Reshaping a two-helix minibinder against archease

The starting design is a 63-residue minibinder that lays two helices against archease from a Planctomycetota bacterium.

The target sequence: MEDRRSRAVGTFTVFDHTADVGLDVRAESLEDLMATAGRAMFDQVLEDWPAEVDSRRQVRARPPTGLEGDLAELLVDWLQELLYRFETERLVPLEYDFQCVGPRDVRAEVGFGRFDPAVHRTRLEVKAVTYHGLQVRQDAGGWSARFILDV

The starting binder: NEEVEREIEELSERFEEFMEKRREEWEARAAEGASSADEERYRRQTRRNREKFLERVREILAQ

Predicted structure:
């Protein structure tokens, strides 16, 4: 049975990295990797998740000019786009409908629930997604990524 | 209307707080010897965040 708060089908685990949080993510597709990475990051941020989608927004990530095809840069850009919307508008990504996922461009219509501090609690503040130790790989078993959150 | 004005004020306050945190983090990295690639990432992110903020304000005003 699919969890409504997460449409991602990938998995993740937490690993220790000094005072920061490291995440290892696995998924069968690049789409699921991007969605699962988002879910993994917000699992660190949130104690409570909004129950339902109440808005939908286009979210786009693309690597810097000259770094096309760098999936690690793309992943960080994607996560920063999600973090930005949480920090500025209290939007929590609950659902992902990808229109484009490739090494040069990720675009999705994201279903957001609003974080309400009267009802919801955070667990920790993510200050940034770092480039330290950042990896994105594809192998016979699918996709994997490792990234570190500065908390 | 009052609801629109409040929404823009809250967005602006959170945007300014977010950008101040980003600036402080960048200044710390720059003081420790950030690369030219790090500087380009910071400048690009800053530019894109400002563009997103302005676009969001326009969307709120149009509702």
């Amino acid at each position: 049975m699919e969890d409504r708060r997460s449409r991602a089908v990938g998995t993740f685990t937490v690993f220790d990295h000094t005072a920061d949080v490291g995440l290892d993510v696995r998924a069968e597709s690049l789409e699921d990797l991007m969605a699962t990475a988002g879910r993994a990051m917000f699992d660190q941020v949130l104690e409570d998740w909004p129950a339902e989608v109440d808005s939908r927004r286009q979210v786009r990530a693309r690597p810097p000019t000259g770094l096309e095809g760098d999936l690690a840069e793309l992943l960080v850009d994607w996560l920063q786009e999600l973090l930005y919307r949480f920090e500025t508008e209290r939007l929590v990504p609950l659902e992902y409908d990808f229109q484009c996922v490739g090494p040069r461009d990720v675009r999705a219509e994201v279903g957001f629930g609003r974080f309400d501090p009267a009802v919801h609690r955070t667990r920790l503040e993510v200050k940034a997604v770092t480039y330290h130790g950042l990896q994105v790989r594809q192998d016979a078993g699918g996709w994997s990524a490792r990234f570190i959150l500065d908390v | 209307n009052e609801e629109v004005e409040r929404e823009i004020e809250e967005l602006s306050e959170r945007f300014e707080e977010f950008m101040e945190k980003r600036r402080e983090e960048w200044e710390a990295r720059a003081a420790e010897g950030a690369s030219s690639a790090d500087e380009e990432r910071y400048r690009r992110q800053t530019r894109r965040n400002r563009e997103k903020f302005l676009e969001r304000v326009r969307e709120i005003l149009a509702q």

The binder's first helix rests Leu11, Phe15 and Phe18 on a helical stretch of the target running from Tyr84 to Glu89. Its second helix offers arginines and a lysine to the target's acidic Glu73, Asp77, Glu81 and Glu89. All structures and binding effects here are computed, not measured.

The first variant puts leucine in place of Phe15, which rests on target Tyr84, and lysine in place of Arg41, which pairs with target Glu73 and touches Tyr131. Set against the start, it is predicted to be a far weaker binder. Both new residues keep those partners, though binder Arg22 and Arg44 lose hydrogen bonds to the target backbone. The contacts do not readily explain so large a drop.

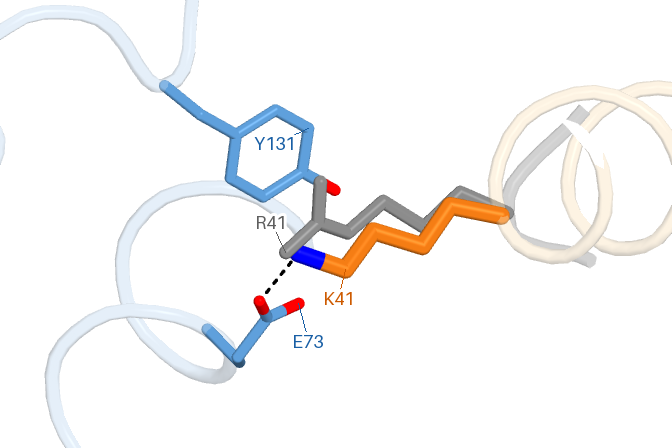
Lysine (orange) in place of Arg41 (gray), with target Glu73 and Tyr131 (blue). Here and below, any dashes link polar atoms that lie close in one sampled model; the text counts only contacts that most of the models share.

Next come leucine in place of Phe18, which lies against target Tyr84, Glu87 and Thr88, and isoleucine in place of Glu25, which grazes target Lys127 and Ala128. When these are introduced, predicted binding holds steady, and the start remains the running best. Leu18 still meets Tyr84 and Glu87, and Ile25 settles against Lys127, suggesting that a smaller nonpolar side chain can serve at position 18.

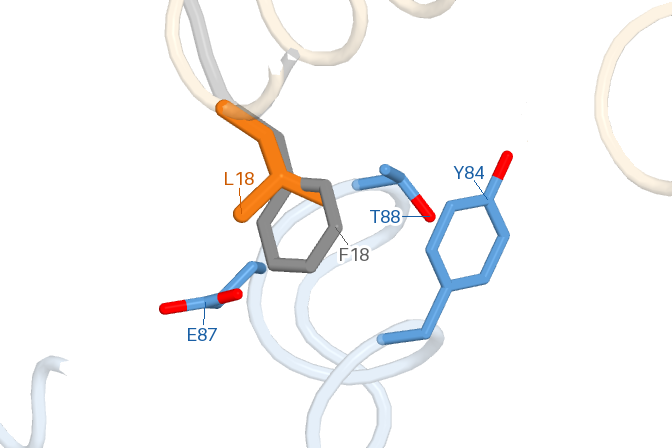
Leucine in place of Phe18, with target Tyr84, Glu87 and Thr88.

Another variant has asparagine in place of Arg14, which touches target Thr88 and Arg90, and serine in place of the lightly engaged Glu25. Taken as a pair, these appear to favor modelled binding, and both enter the running best. Asn14 hydrogen-bonds to the backbone of target Thr88, and Ser25 to target Asp150. Each may ease a repulsion, removing a positive charge beside Arg90 or a negative one near Asp150, but their effects cannot be separated.

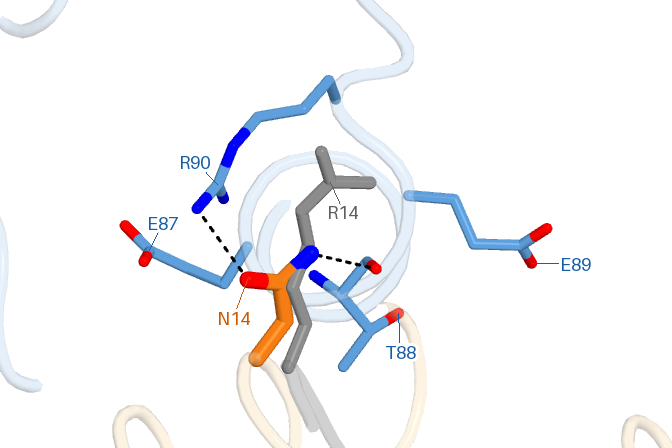
Asparagine in place of Arg14, with target Glu87, Thr88, Glu89 and Arg90.

On that background, valine goes in place of Phe18, now touching target Leu83, Tyr84 and Glu87, and arginine in place of Gln45, which hydrogen-bonds to target Gln80 and Tyr131. Set against the running best, this is a predicted equivalent and is not kept. Val18 reaches only Glu87, while Arg45 forms salt bridges with target Asp77 and Glu81. Better charge pairing may be offsetting poorer packing.

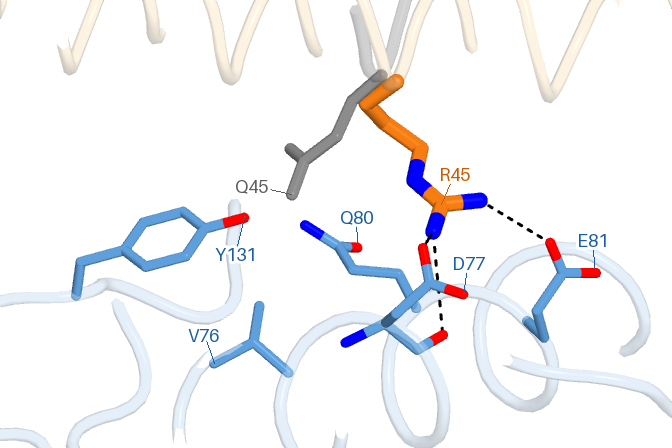
Arginine in place of Gln45, with target Asp77, Gln80, Glu81 and Tyr131.

The next variant puts aspartate in place of Phe18, on that same target patch, and asparagine in place of Arg44, which contacts target Pro64, Glu73 and Tyr131. With these introduced, predicted binding declines. The binder sits differently, and neither new residue holds a stable contact. Aspartate is plausibly a poor match for a partly nonpolar patch bordered by negative Glu87.

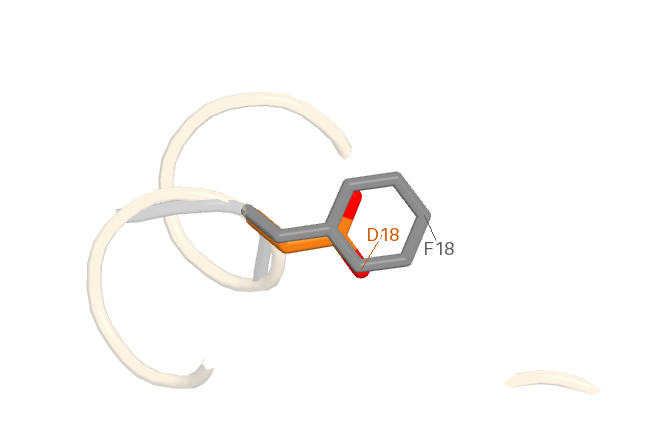
Aspartate in place of Phe18, with the earlier binder overlaid on the variant's pose and no target residue near enough to draw.

Lysine then goes in place of Phe15, which leans on target Tyr84 and Thr88, and alanine in place of Phe53, whose backbone hydrogen-bonds to that tyrosine. Together they appear to disfavor modelled binding strongly. The binder cannot be placed reliably, so new contacts are unknown. Removing both rings may disturb the interface, the binder's own packing, or both.

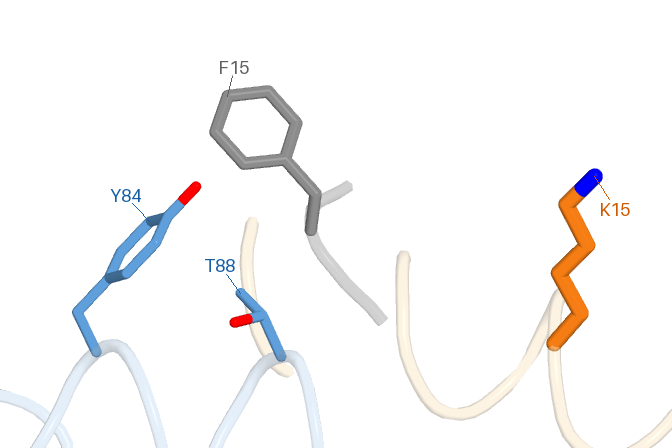
Lysine in place of Phe15, overlaid on the earlier pose, with target Tyr84 and Thr88.

On the second helix, aspartate goes in place of Asn49, which touches target Tyr84, and leucine in place of Lys52, which touches Tyr84 and pairs with target Glu81. This variant is a computed equivalent of the running best and is set aside. Asp49 preserves a hydrogen bond from its backbone to Tyr84, and Leu52 stays against that tyrosine. The lysine's salt bridge therefore seems dispensable.

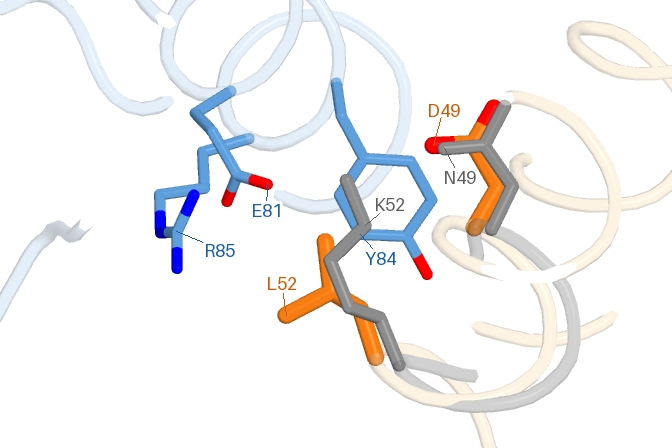
Leucine in place of Lys52 and aspartate in place of Asn49, with target Glu81, Tyr84 and Arg85.

Next are phenylalanine in place of Arg48, paired with target Asp77, and glutamate in place of Arg56, paired with target Glu89. When they enter the running best, predicted binding declines. Phe48 finds no lasting partner. Glu56 bonds with target Tyr84 and Arg85 but brings a negative charge beside Glu89, so the new interactions apparently fail to repay what is lost.

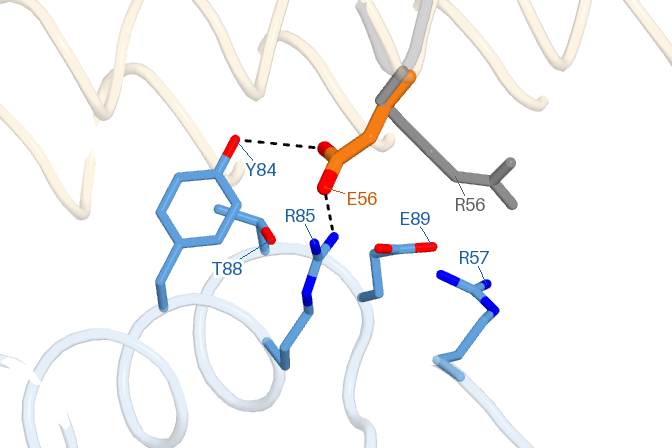
Glutamate in place of Arg56, with target Arg57, Tyr84, Arg85 and Glu89.

Another variant puts arginine in place of Phe18, over target Leu83, Tyr84 and Glu87, and isoleucine in place of Arg48, the partner of target Asp77. The pair appears to disfavor computed binding heavily. Arg18 hydrogen-bonds to target Gln80 and the Lys127 backbone but leaves Tyr84, while Ile48 only brushes target Glu81. Polar bonds may be a poor substitute for the ring's packing, though either change could be responsible.

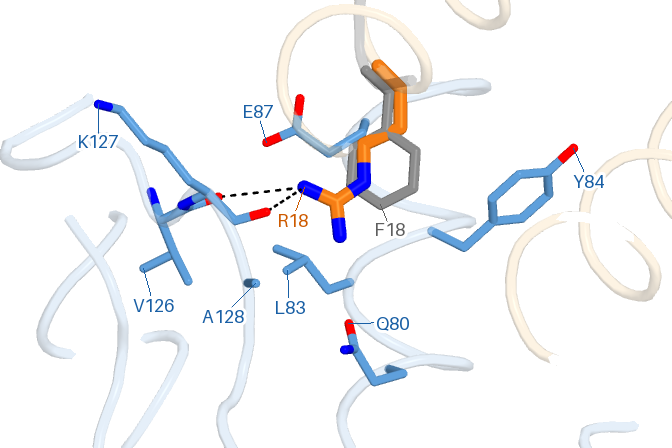
Arginine in place of Phe18, with target Gln80, Leu83, Tyr84, Glu87 and Lys127.

Leucine now goes in place of Asn49, beside target Tyr84, and tyrosine in place of Lys52, against target Glu81 and Tyr84. Set against the running best, this is predicted to be a much weaker binder. Tyr52 meets target Tyr84 and Arg85, while Leu49 touches Tyr84 without the backbone hydrogen bond. Since losing the lysine was tolerated earlier, a disturbed fit around Tyr84 is the likelier cause.

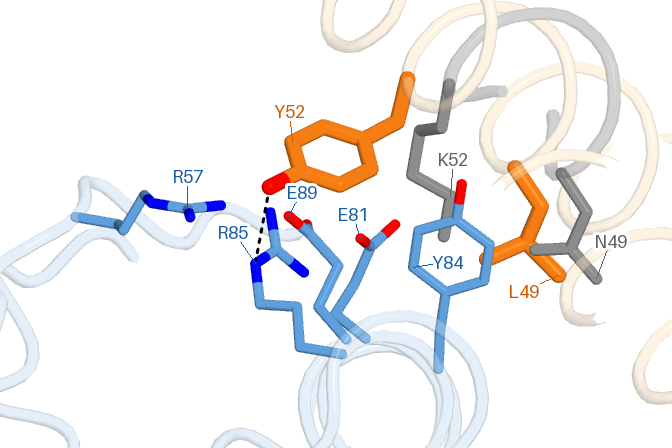
Tyrosine in place of Lys52 and leucine in place of Asn49, with target Glu81, Tyr84 and Arg85.

The next variant has histidine in place of Arg44, which contacts target Pro64, Glu73 and Tyr131, and isoleucine in place of Arg56, the partner of target Glu89. With both introduced, predicted binding declines sharply. His44 still touches Pro64 and Ile56 still touches Glu89, but neither forms a salt bridge. Lost charge pairing probably contributes.

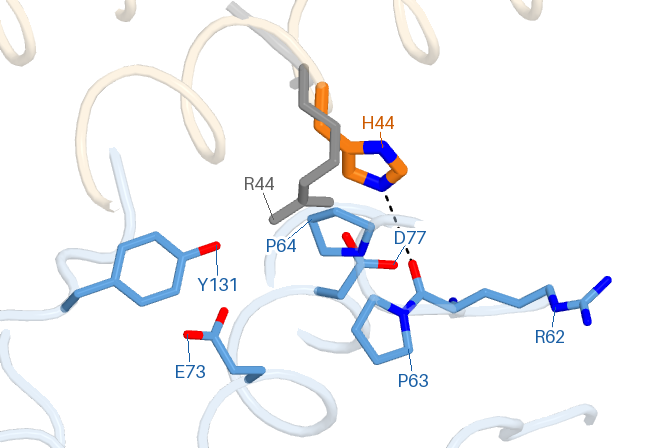
Histidine in place of Arg44, with target Pro64, Glu73, Asp77 and Tyr131.

Glutamate then goes in place of Arg44, at that same site, with aspartate in place of Asn49 beside target Tyr84. Taken together, these appear neutral for modelled binding and are not carried forward. Glu44 keeps only target Pro64, and Asp49 retains the asparagine's contacts. Tolerance of a reversed charge at position 44 suggests that the earlier losses owed more to the accompanying changes at 18 and 56.

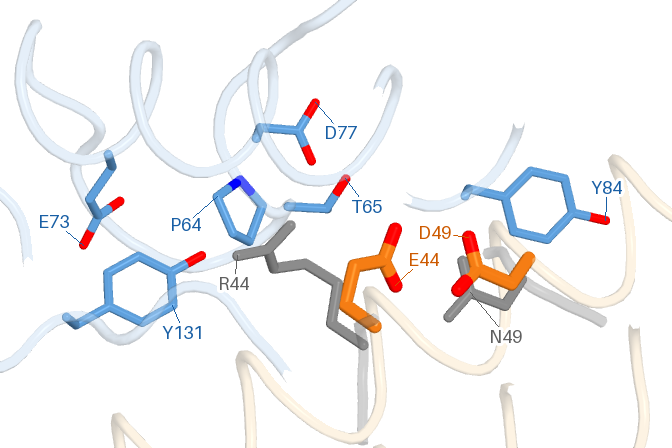
Glutamate in place of Arg44 and aspartate in place of Asn49, with target Pro64, Glu73 and Tyr84.

Another variant puts leucine in place of both Phe15, on target Tyr84 and Thr88, and Arg56, paired with target Glu89. It is predicted to be a weaker binder than the running best. Leu15 scarcely reaches the ring's old partners, and Leu56 touches Glu89 with no charge to offer. Being nonpolar may not be enough at these sites.

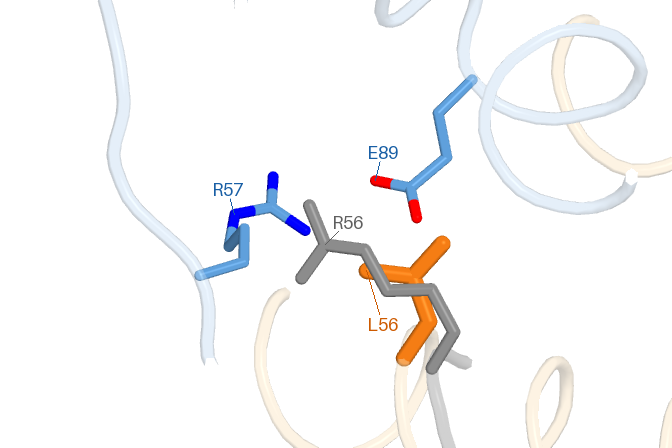
Leucine in place of Arg56, with target Arg57 and Glu89.

Next come serine in place of Phe15 and arginine in place of Phe18, whose rings together cover target Leu83, Tyr84, Glu87 and Thr88. When these are introduced, computed binding falls steeply. Ser15 hardly meets the target, while Arg18 forms salt bridges with target Glu87 and Glu125. Added charge pairs apparently cannot replace the packing around Tyr84.

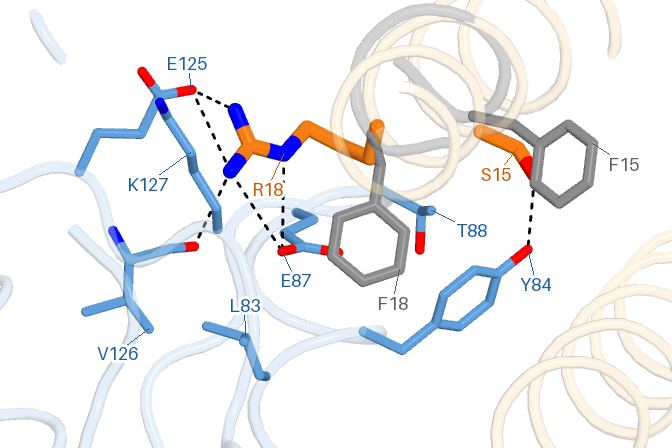
Arginine in place of Phe18 and serine in place of Phe15, with target Tyr84, Glu87, Thr88 and Glu125.

Arginine then goes in place of Gln45, which bonds to target Gln80 and Tyr131, and leucine in place of Lys52, which meets target Glu81 and Tyr84. As a pair, they appear to favor predicted binding, and both join the running best. Arg45 bridges to target Asp77 and Glu81 and hydrogen-bonds to the Asp77 backbone, while Leu52 rests on Tyr84. Each appeared earlier in a neutral variant. They may complement one another, with arginine taking over Glu81 from the lysine, or their earlier companions may have masked a gain.

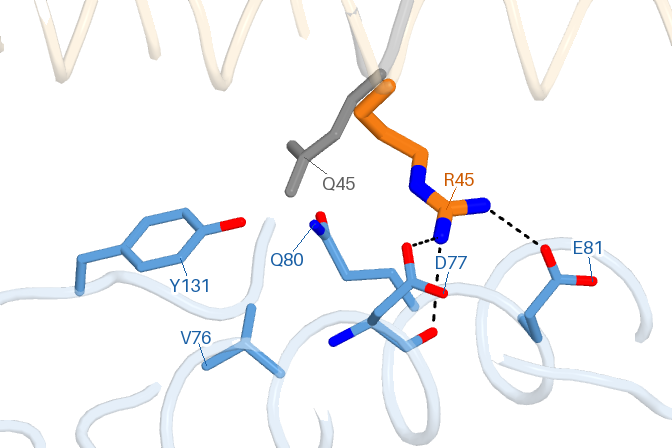
Arginine in place of Gln45, with target Asp77, Gln80, Glu81 and Tyr131.

From there, isoleucine goes in place of Arg41, which contacts target Glu73 and Tyr131, and phenylalanine in place of Arg56, which contacts target Arg57 and Glu89. Set against the running best, this is expected to be a far weaker binder. No trustworthy arrangement of the complex emerges. Losing salt bridges at both ends of the second helix's contact face is a plausible reason.

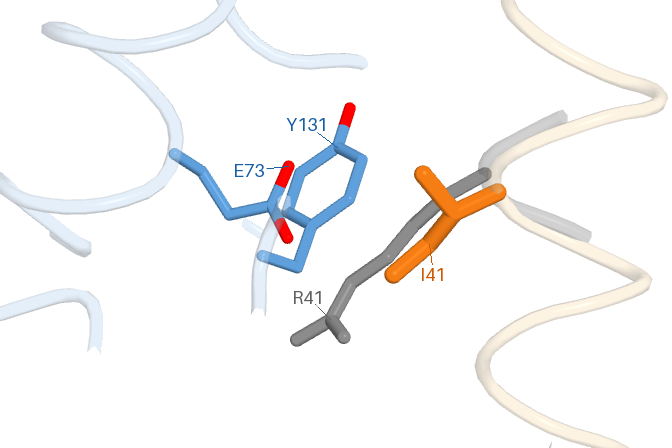
Isoleucine in place of Arg41, with target Glu73 and Tyr131.

Another variant has arginine in place of Lys21, paired with target Glu87 and Glu125, and glutamate in place of Arg29, paired with target Asp150. With these introduced, predicted binding holds steady, and neither is kept. Arg21 maintains the lysine's salt bridges, while Glu29 makes no lasting contact, suggesting that the bridge to Asp150 adds little.

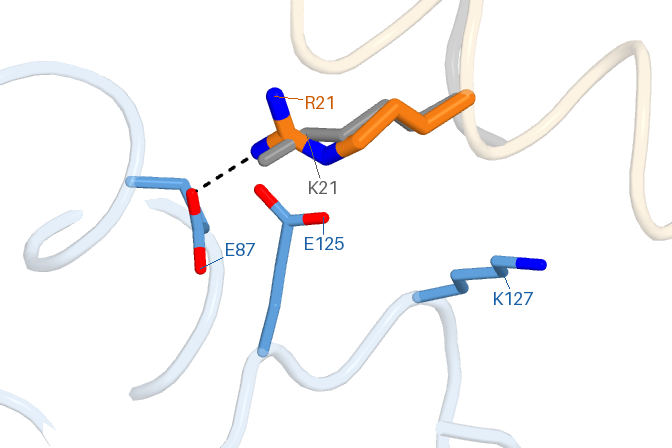
Arginine in place of Lys21, with target Glu87, Glu125 and Lys127.

The best design overall carries Asn14, Ser25, Arg45 and Leu52, and is predicted to bind far better than the start.

Its sequence: NEEVEREIEELSENFEEFMEKRRESWEARAAEGASSADEERYRRRTRRNRELFLERVREILAQ

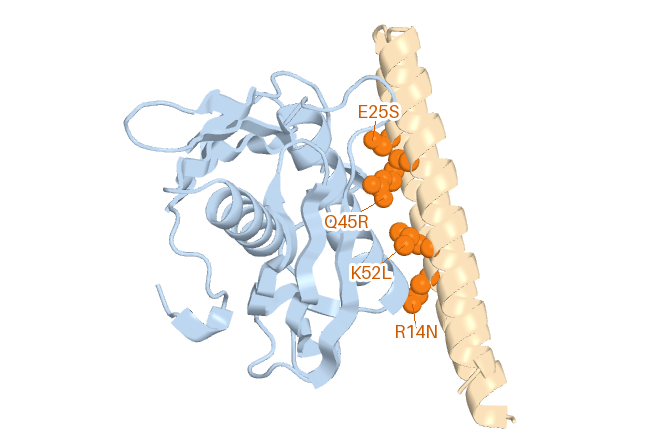
The final complex, with the target pale blue, the binder pale orange and the changed side chains as orange spheres.

The predictions favor a binder that packs around target Tyr84 and meets the nearby acids with positive charges, though paired changes make each position's role an inference. Binder Phe15 and Arg56 look central, since every variant replacing either fares worse. Position 18 suits a nonpolar side chain, 52 suits leucine, and 49 accepts asparagine or aspartate. Arginine at 45 matches target Asp77 and Glu81, and small, uncharged hydrogen-bonding residues suit 14 and 25. Binder Arg41 and Arg48 are worth keeping on thinner evidence, while 29 and 44 tolerate charge reversal and 21 takes lysine or arginine. The predictions argue against shrinking Phe15, putting a charge at 18, leaving target Glu89 without its arginine, or combining leucine at 49 with tyrosine at 52.